The site to be covered on methylmalonyl-CoA epimerase posed a mixed chemical problem: aromatic and aliphatic side chains lay among charged groups and polar loops. A binder had to bury the greasy surface without leaving its polar neighbours short of partners. The starting design was an 86-residue minibinder with three helices.

Target sequence: MITGLDHVAIAVKNLEETVRLYETVLGLKAERIEPFPPQKVKVAIFRLGETKIELISPMSPESTVARFLEKRGEGLHHIAIQVDNLEETLEILKAKGVKLVDEKPRLGVEGVKVAFIHPKSMSGVLVELCQKH

Starting binder: GERTISRLARETVDYFERVLRASDVSEGEKRALMADMRESVAVAAEMAREALRRAGPGASPAERDRIEQDHLGPLQFLLRLFIIDL

All structures and outcomes here were computed, and none was confirmed by experiment. Each candidate carried mutations in the binder and was compared with the incumbent, the best design up to that point.

The first candidate, F82H, replaced a helix 3 phenylalanine that rested against target T64. The variant was predicted to bind less strongly and was set aside. It could not be placed reliably on the target, so the cost of the more polar ring had no contact-level explanation.

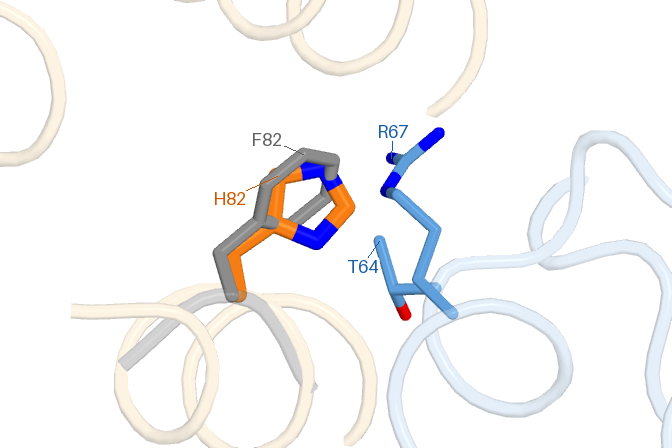
F82H near target T64 and R67, with the old side chain in gray, the new one in orange and target residues in blue. The close-ups each come from a single predicted structure, whose polar contacts are dashed; the description keeps to bonds found in a majority of the models.

D36N neutralised a helix 2 aspartate that formed a salt bridge with target R67. It behaved in the prediction as an improved binder and became the incumbent. N36 hydrogen-bonded to target Q39, as did binder S40, while binder E29 took over the bridge to R67 and binder L78 reached target F36. The amide may have helped by building a polar network around Q39 while R67 kept an acidic partner.

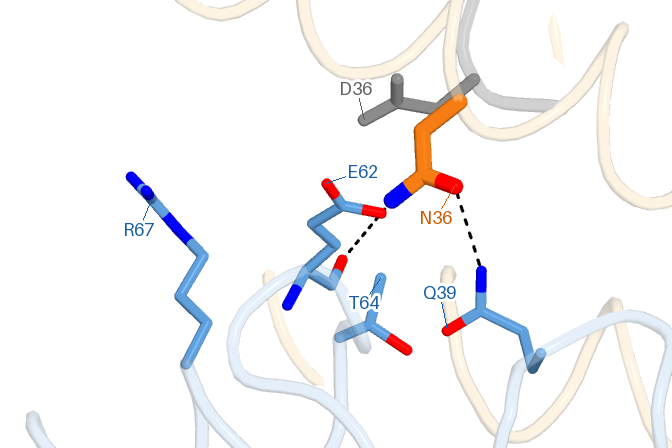
D36N with target Q39, E62, T64 and R67.

S40V altered a helix 2 serine that lay against target P38 and hydrogen-bonded to its backbone and to target Q39. This variant was a far weaker predicted binder than the incumbent and was dropped. No dependable complex emerged. Valine lacks the hydroxyl needed for those bonds, and its branched shape may also have crowded the loop.

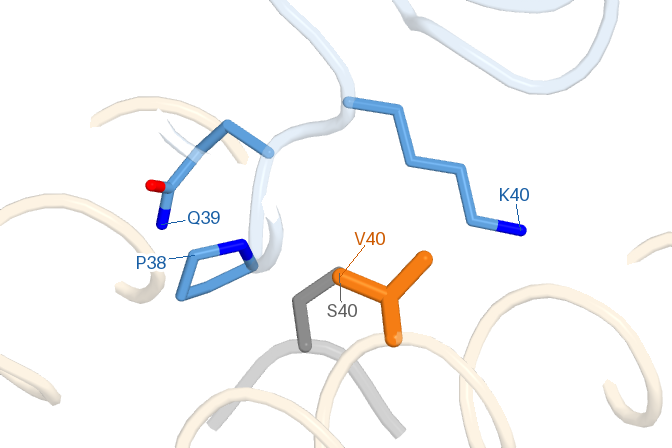
S40V with target P38, Q39 and K40.

L81F enlarged a helix 3 leucine that touched target Q39 and V65 and made a backbone hydrogen bond to target T64. The mutation was expected to weaken the complex greatly and was not kept. Its placement was uncertain, but a rigid ring may have been too bulky for the leucine's space.

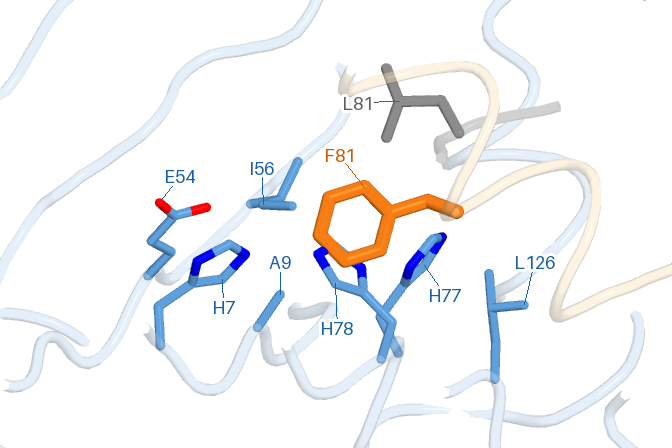
L81F laid onto the earlier design's pose, with target residues including E54, I56, H77 and H78.

L79M changed a helix 3 leucine lying against target R106 and F116. The variant was predicted to bind much less strongly, and the incumbent stood. The model found no convincing arrangement. Methionine is also hydrophobic, so the leucine's compact, branched shape may have been what mattered.

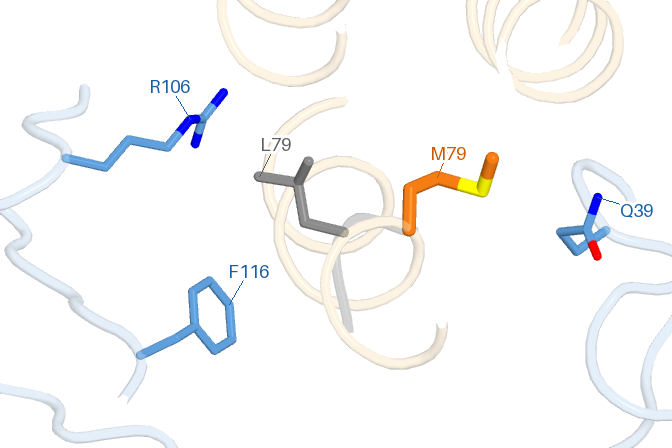
L79M laid onto the earlier design's pose, with target Q39, R106 and F116.

D85Y replaced an aspartate near the end of helix 3 that only grazed target T64, R67 and F68. It behaved computationally as a severely compromised binder and was discarded. With no trustworthy complex to inspect, plausible causes were the added bulk and the loss of negative charge near R67.

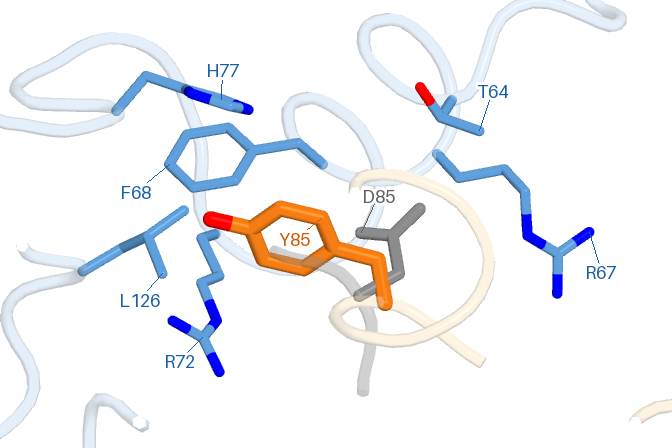
D85Y with target residues including T64, R67, F68 and R72.

E39R reversed the charge of a helix 2 glutamate that had no persistent contact with the target. The variant was about the same as the incumbent in predicted binding and was not adopted. The arginine found no steady partner either, which suggested that charge here mattered little.

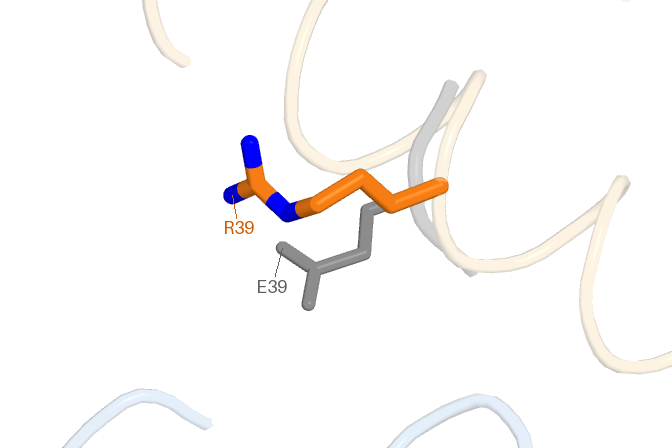
E39R, with no target residue close enough to be drawn.

F82N put a small amide in place of the phenylalanine, which now touched target Q39 as well as T64. It was expected to weaken the complex sharply and was rejected. The binding geometry was unresolved, but asparagine offers less surface than a ring and is less comfortable in a helix.

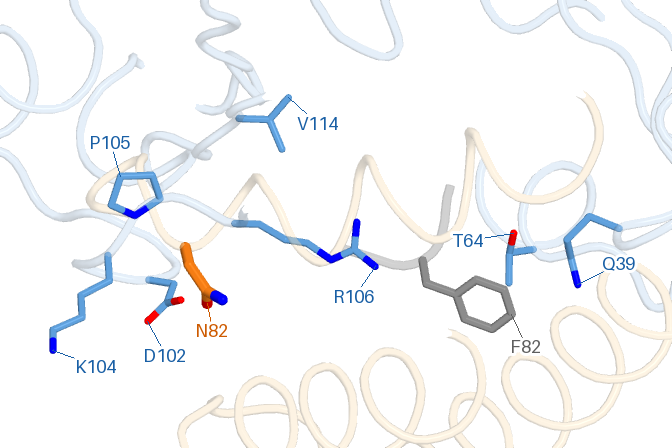
F82N laid onto the earlier design's pose, with target residues including Q39, T64 and R106.

I83V shortened a helix 3 isoleucine seated among target V101, F116 and L126. The variant was computed to bind far less strongly and went no further. No reliable pose was obtained. Since valine is only one carbon smaller, this hydrophobic patch appeared to need close filling.

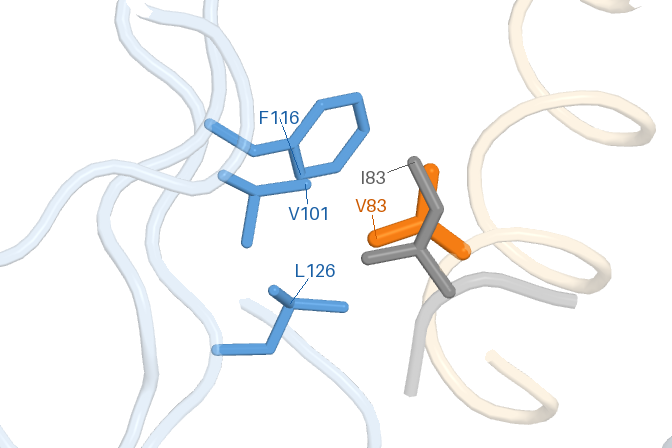
I83V with target V101, F116 and L126.

R64V+I84M changed two helix 3 positions. Binder R64 had no lasting target contact, whereas I84 touched target F68, R72, H77 and L126 and made a backbone hydrogen bond to R72. The pair behaved as an improved binder in the model, and both mutations were carried forward.

V64 also stayed clear of the target, and M84 kept F68, H77 and L126 but lost R72. Binder Y15 and Q76 gained hydrogen bonds to target D102 and R106, respectively, while binder T12 and L79 lost contact with R106 and binder L81 lost its bond to target T64. Flexible methionine may have let the helix settle differently, but neither mutation was tested alone, so neither could be credited.

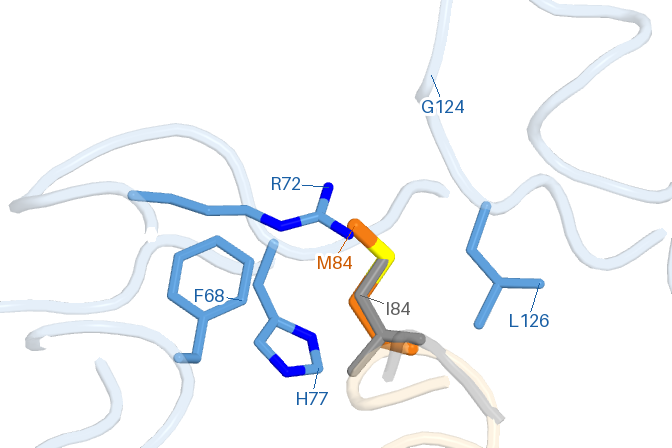
I84M with target F68, R72, H77, G124 and L126.

P74S replaced a proline within helix 3 that leaned on target F36. This variant was a far stronger predicted binder and became the incumbent. S74 still touched F36, and elsewhere contacts were only lost, including a hydrogen bond from binder Q76 to target E128. The contacts therefore did not explain the gain. Serine has the backbone NH that proline lacks, and may have let the helix adopt a better-fitting shape.

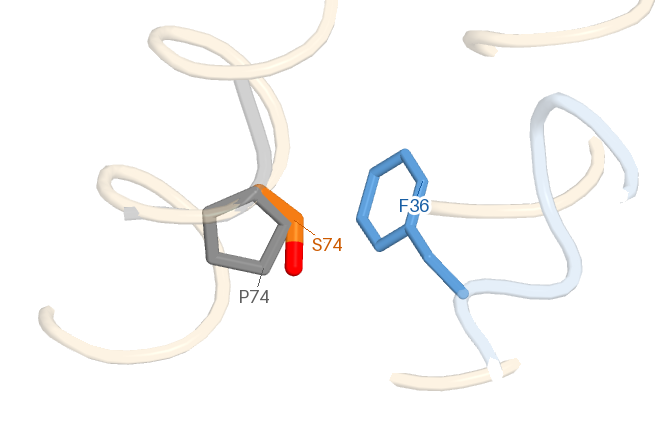
P74S with target F36.

M84P placed proline where methionine met target F68, H77 and L126. It was expected to weaken the complex greatly, and M84 was retained. The variant had no well-defined position on the target. Proline probably disturbed the helix end and could not reach the surface covered by isoleucine or methionine.

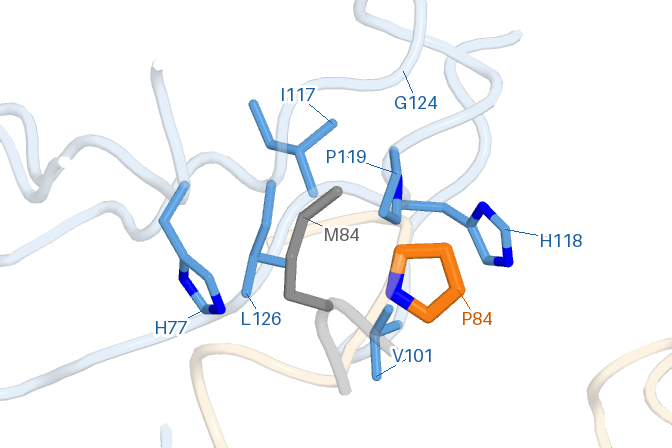
M84P laid onto the earlier design's pose, with target residues including H77, V101 and L126.

L78A trimmed a helix 3 leucine that contacted target F36, P38 and Q39. The variant was predicted to bind much less strongly and was dropped. The modelled complex was unreliable. Alanine suits helices well, so lost hydrophobic contact was a likelier cause than a damaged backbone.

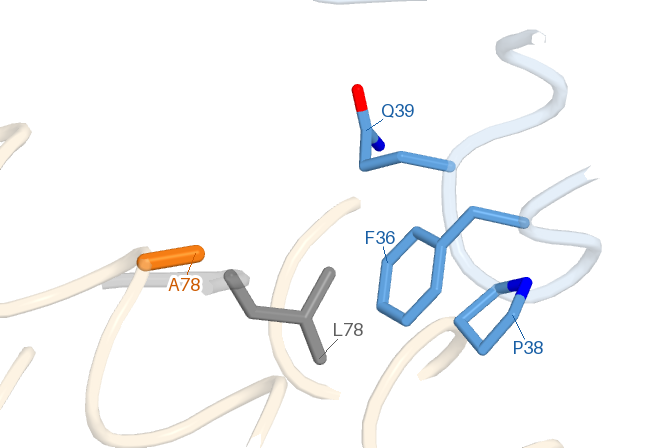
L78A laid onto the earlier design's pose, with target F36, P38 and Q39.

F82H was then tried in the current incumbent, where the phenylalanine touched target Q39 and T64. It behaved as a roughly equivalent binder in the prediction, so F82 stayed. Histidine kept both contacts. Binder L81 regained its backbone bond to T64, while binder D85 lost a salt bridge to target K71. A flat ring could apparently serve where asparagine had not, although the earlier F82H result suggested that this tolerance depended on the rest of the binder.

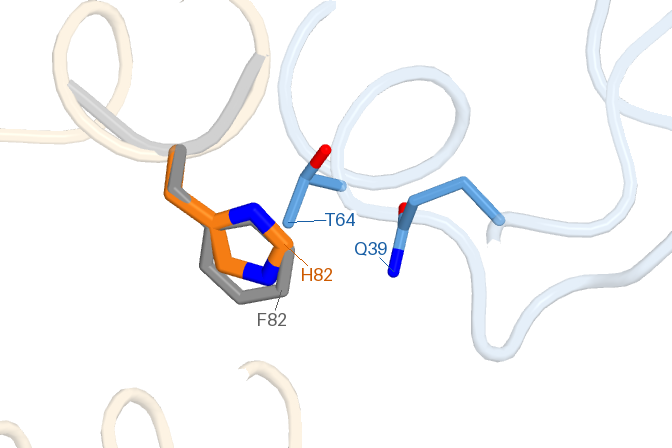
F82H with target Q39 and T64.

Q69I replaced a helix 3 glutamine that hydrogen-bonded to the backbone of target E110. The variant was a far weaker predicted binder than the incumbent and was rejected. I69 rested on target V109 instead. Binder Y15 lost its hydrogen bond to target D102, although binder R18 gained a salt bridge there and binder T12 bonded to target R106. These new contacts apparently could not replace the glutamine's hold on the loop backbone.

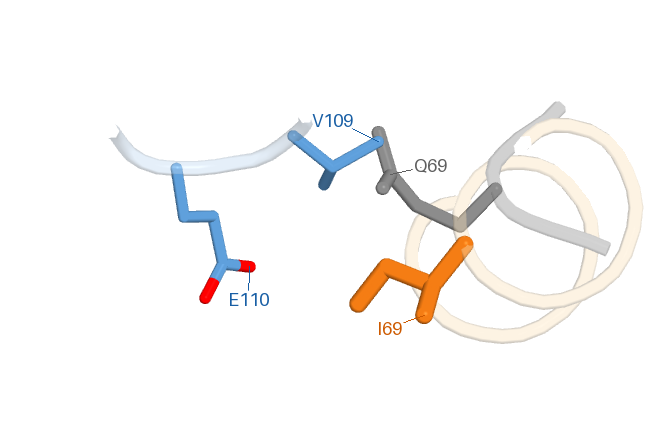
Q69I with target V109 and E110.

S40A removed the hydroxyl that bonded to the target's P38 backbone and Q39. It was expected to weaken the complex and was not kept. A40 only brushed those residues, and binder N36 also lost its bond to Q39, suggesting that the serine supported its neighbour's interaction.

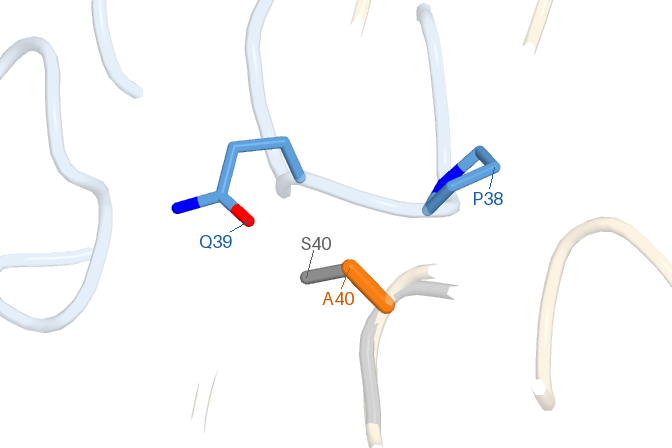
S40A with target P38 and Q39.

S40N exchanged the same serine, with its bonds to target P38 and Q39, for a larger polar residue. The variant was predicted to bind far less strongly, leaving the incumbent in place. N40 touched both residues and bonded to Q39, but the P38 backbone bond and binder N36's bond to Q39 disappeared. Alanine had cost less than either valine or asparagine, so small size and a well-placed hydroxyl both seemed to matter.

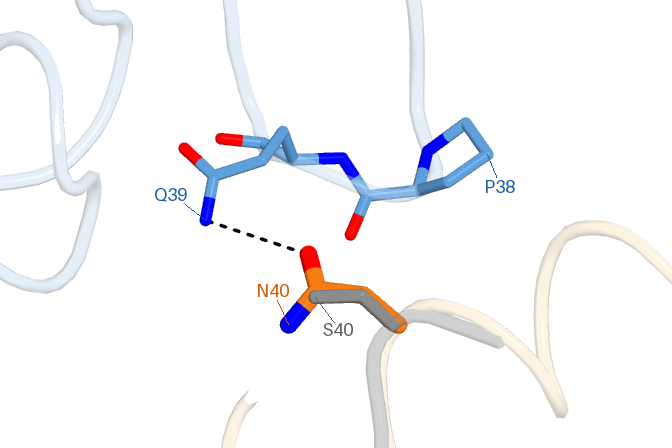
S40N with target P38 and Q39.

The best design overall carried D36N+R64V+P74S+I84M. It had a confidently modelled interface and was predicted to bind far more strongly than the starting design.

Final binder: GERTISRLARETVDYFERVLRASDVSEGEKRALMANMRESVAVAAEMAREALRRAGPGASPAEVDRIEQDHLGSLQFLLRLFIMDL

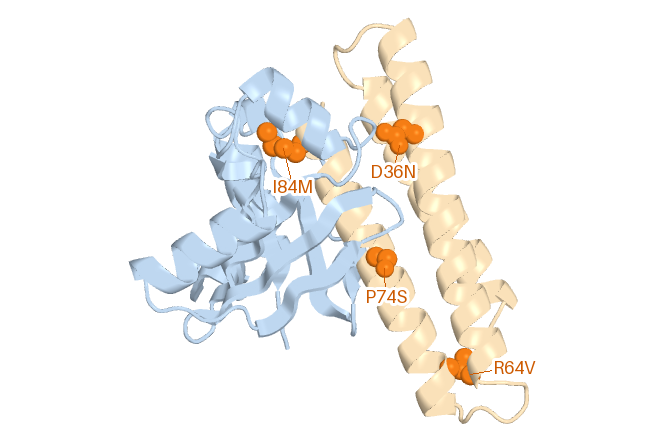
The final complex, with the target in pale blue, the binder in pale orange and side chains differing from the start as orange spheres.

The predictions favored a closely fitted hydrophobic face on binder helix 3: L78 against target F36 and P38, L79 and I83 against target F116, L81 beside target Q39, and M84 against target F68, H77 and L126, though methionine's advantage over isoleucine was never isolated. Binder position 82 preferred a ring, with phenylalanine the safer choice. Binder F77 on target F36, V43 and I56, and binder R80 paired with target E128, also contributed contacts but were never varied.

Around that face, the predictions favored specific polar partners: binder N36 and S40 for the target's P38–Q39 loop, binder Q69 for the target's E110 backbone, and acidic binder D85 near target R67 and K71. Binder position 39 tolerated either charge. The choices to avoid were proline at binder positions 74 and 84, smaller side chains at 78 and 83, methionine at 79, bulky aromatics at 81 and 85, and replacements that gave up the backbone hydrogen bonds made by S40 or Q69.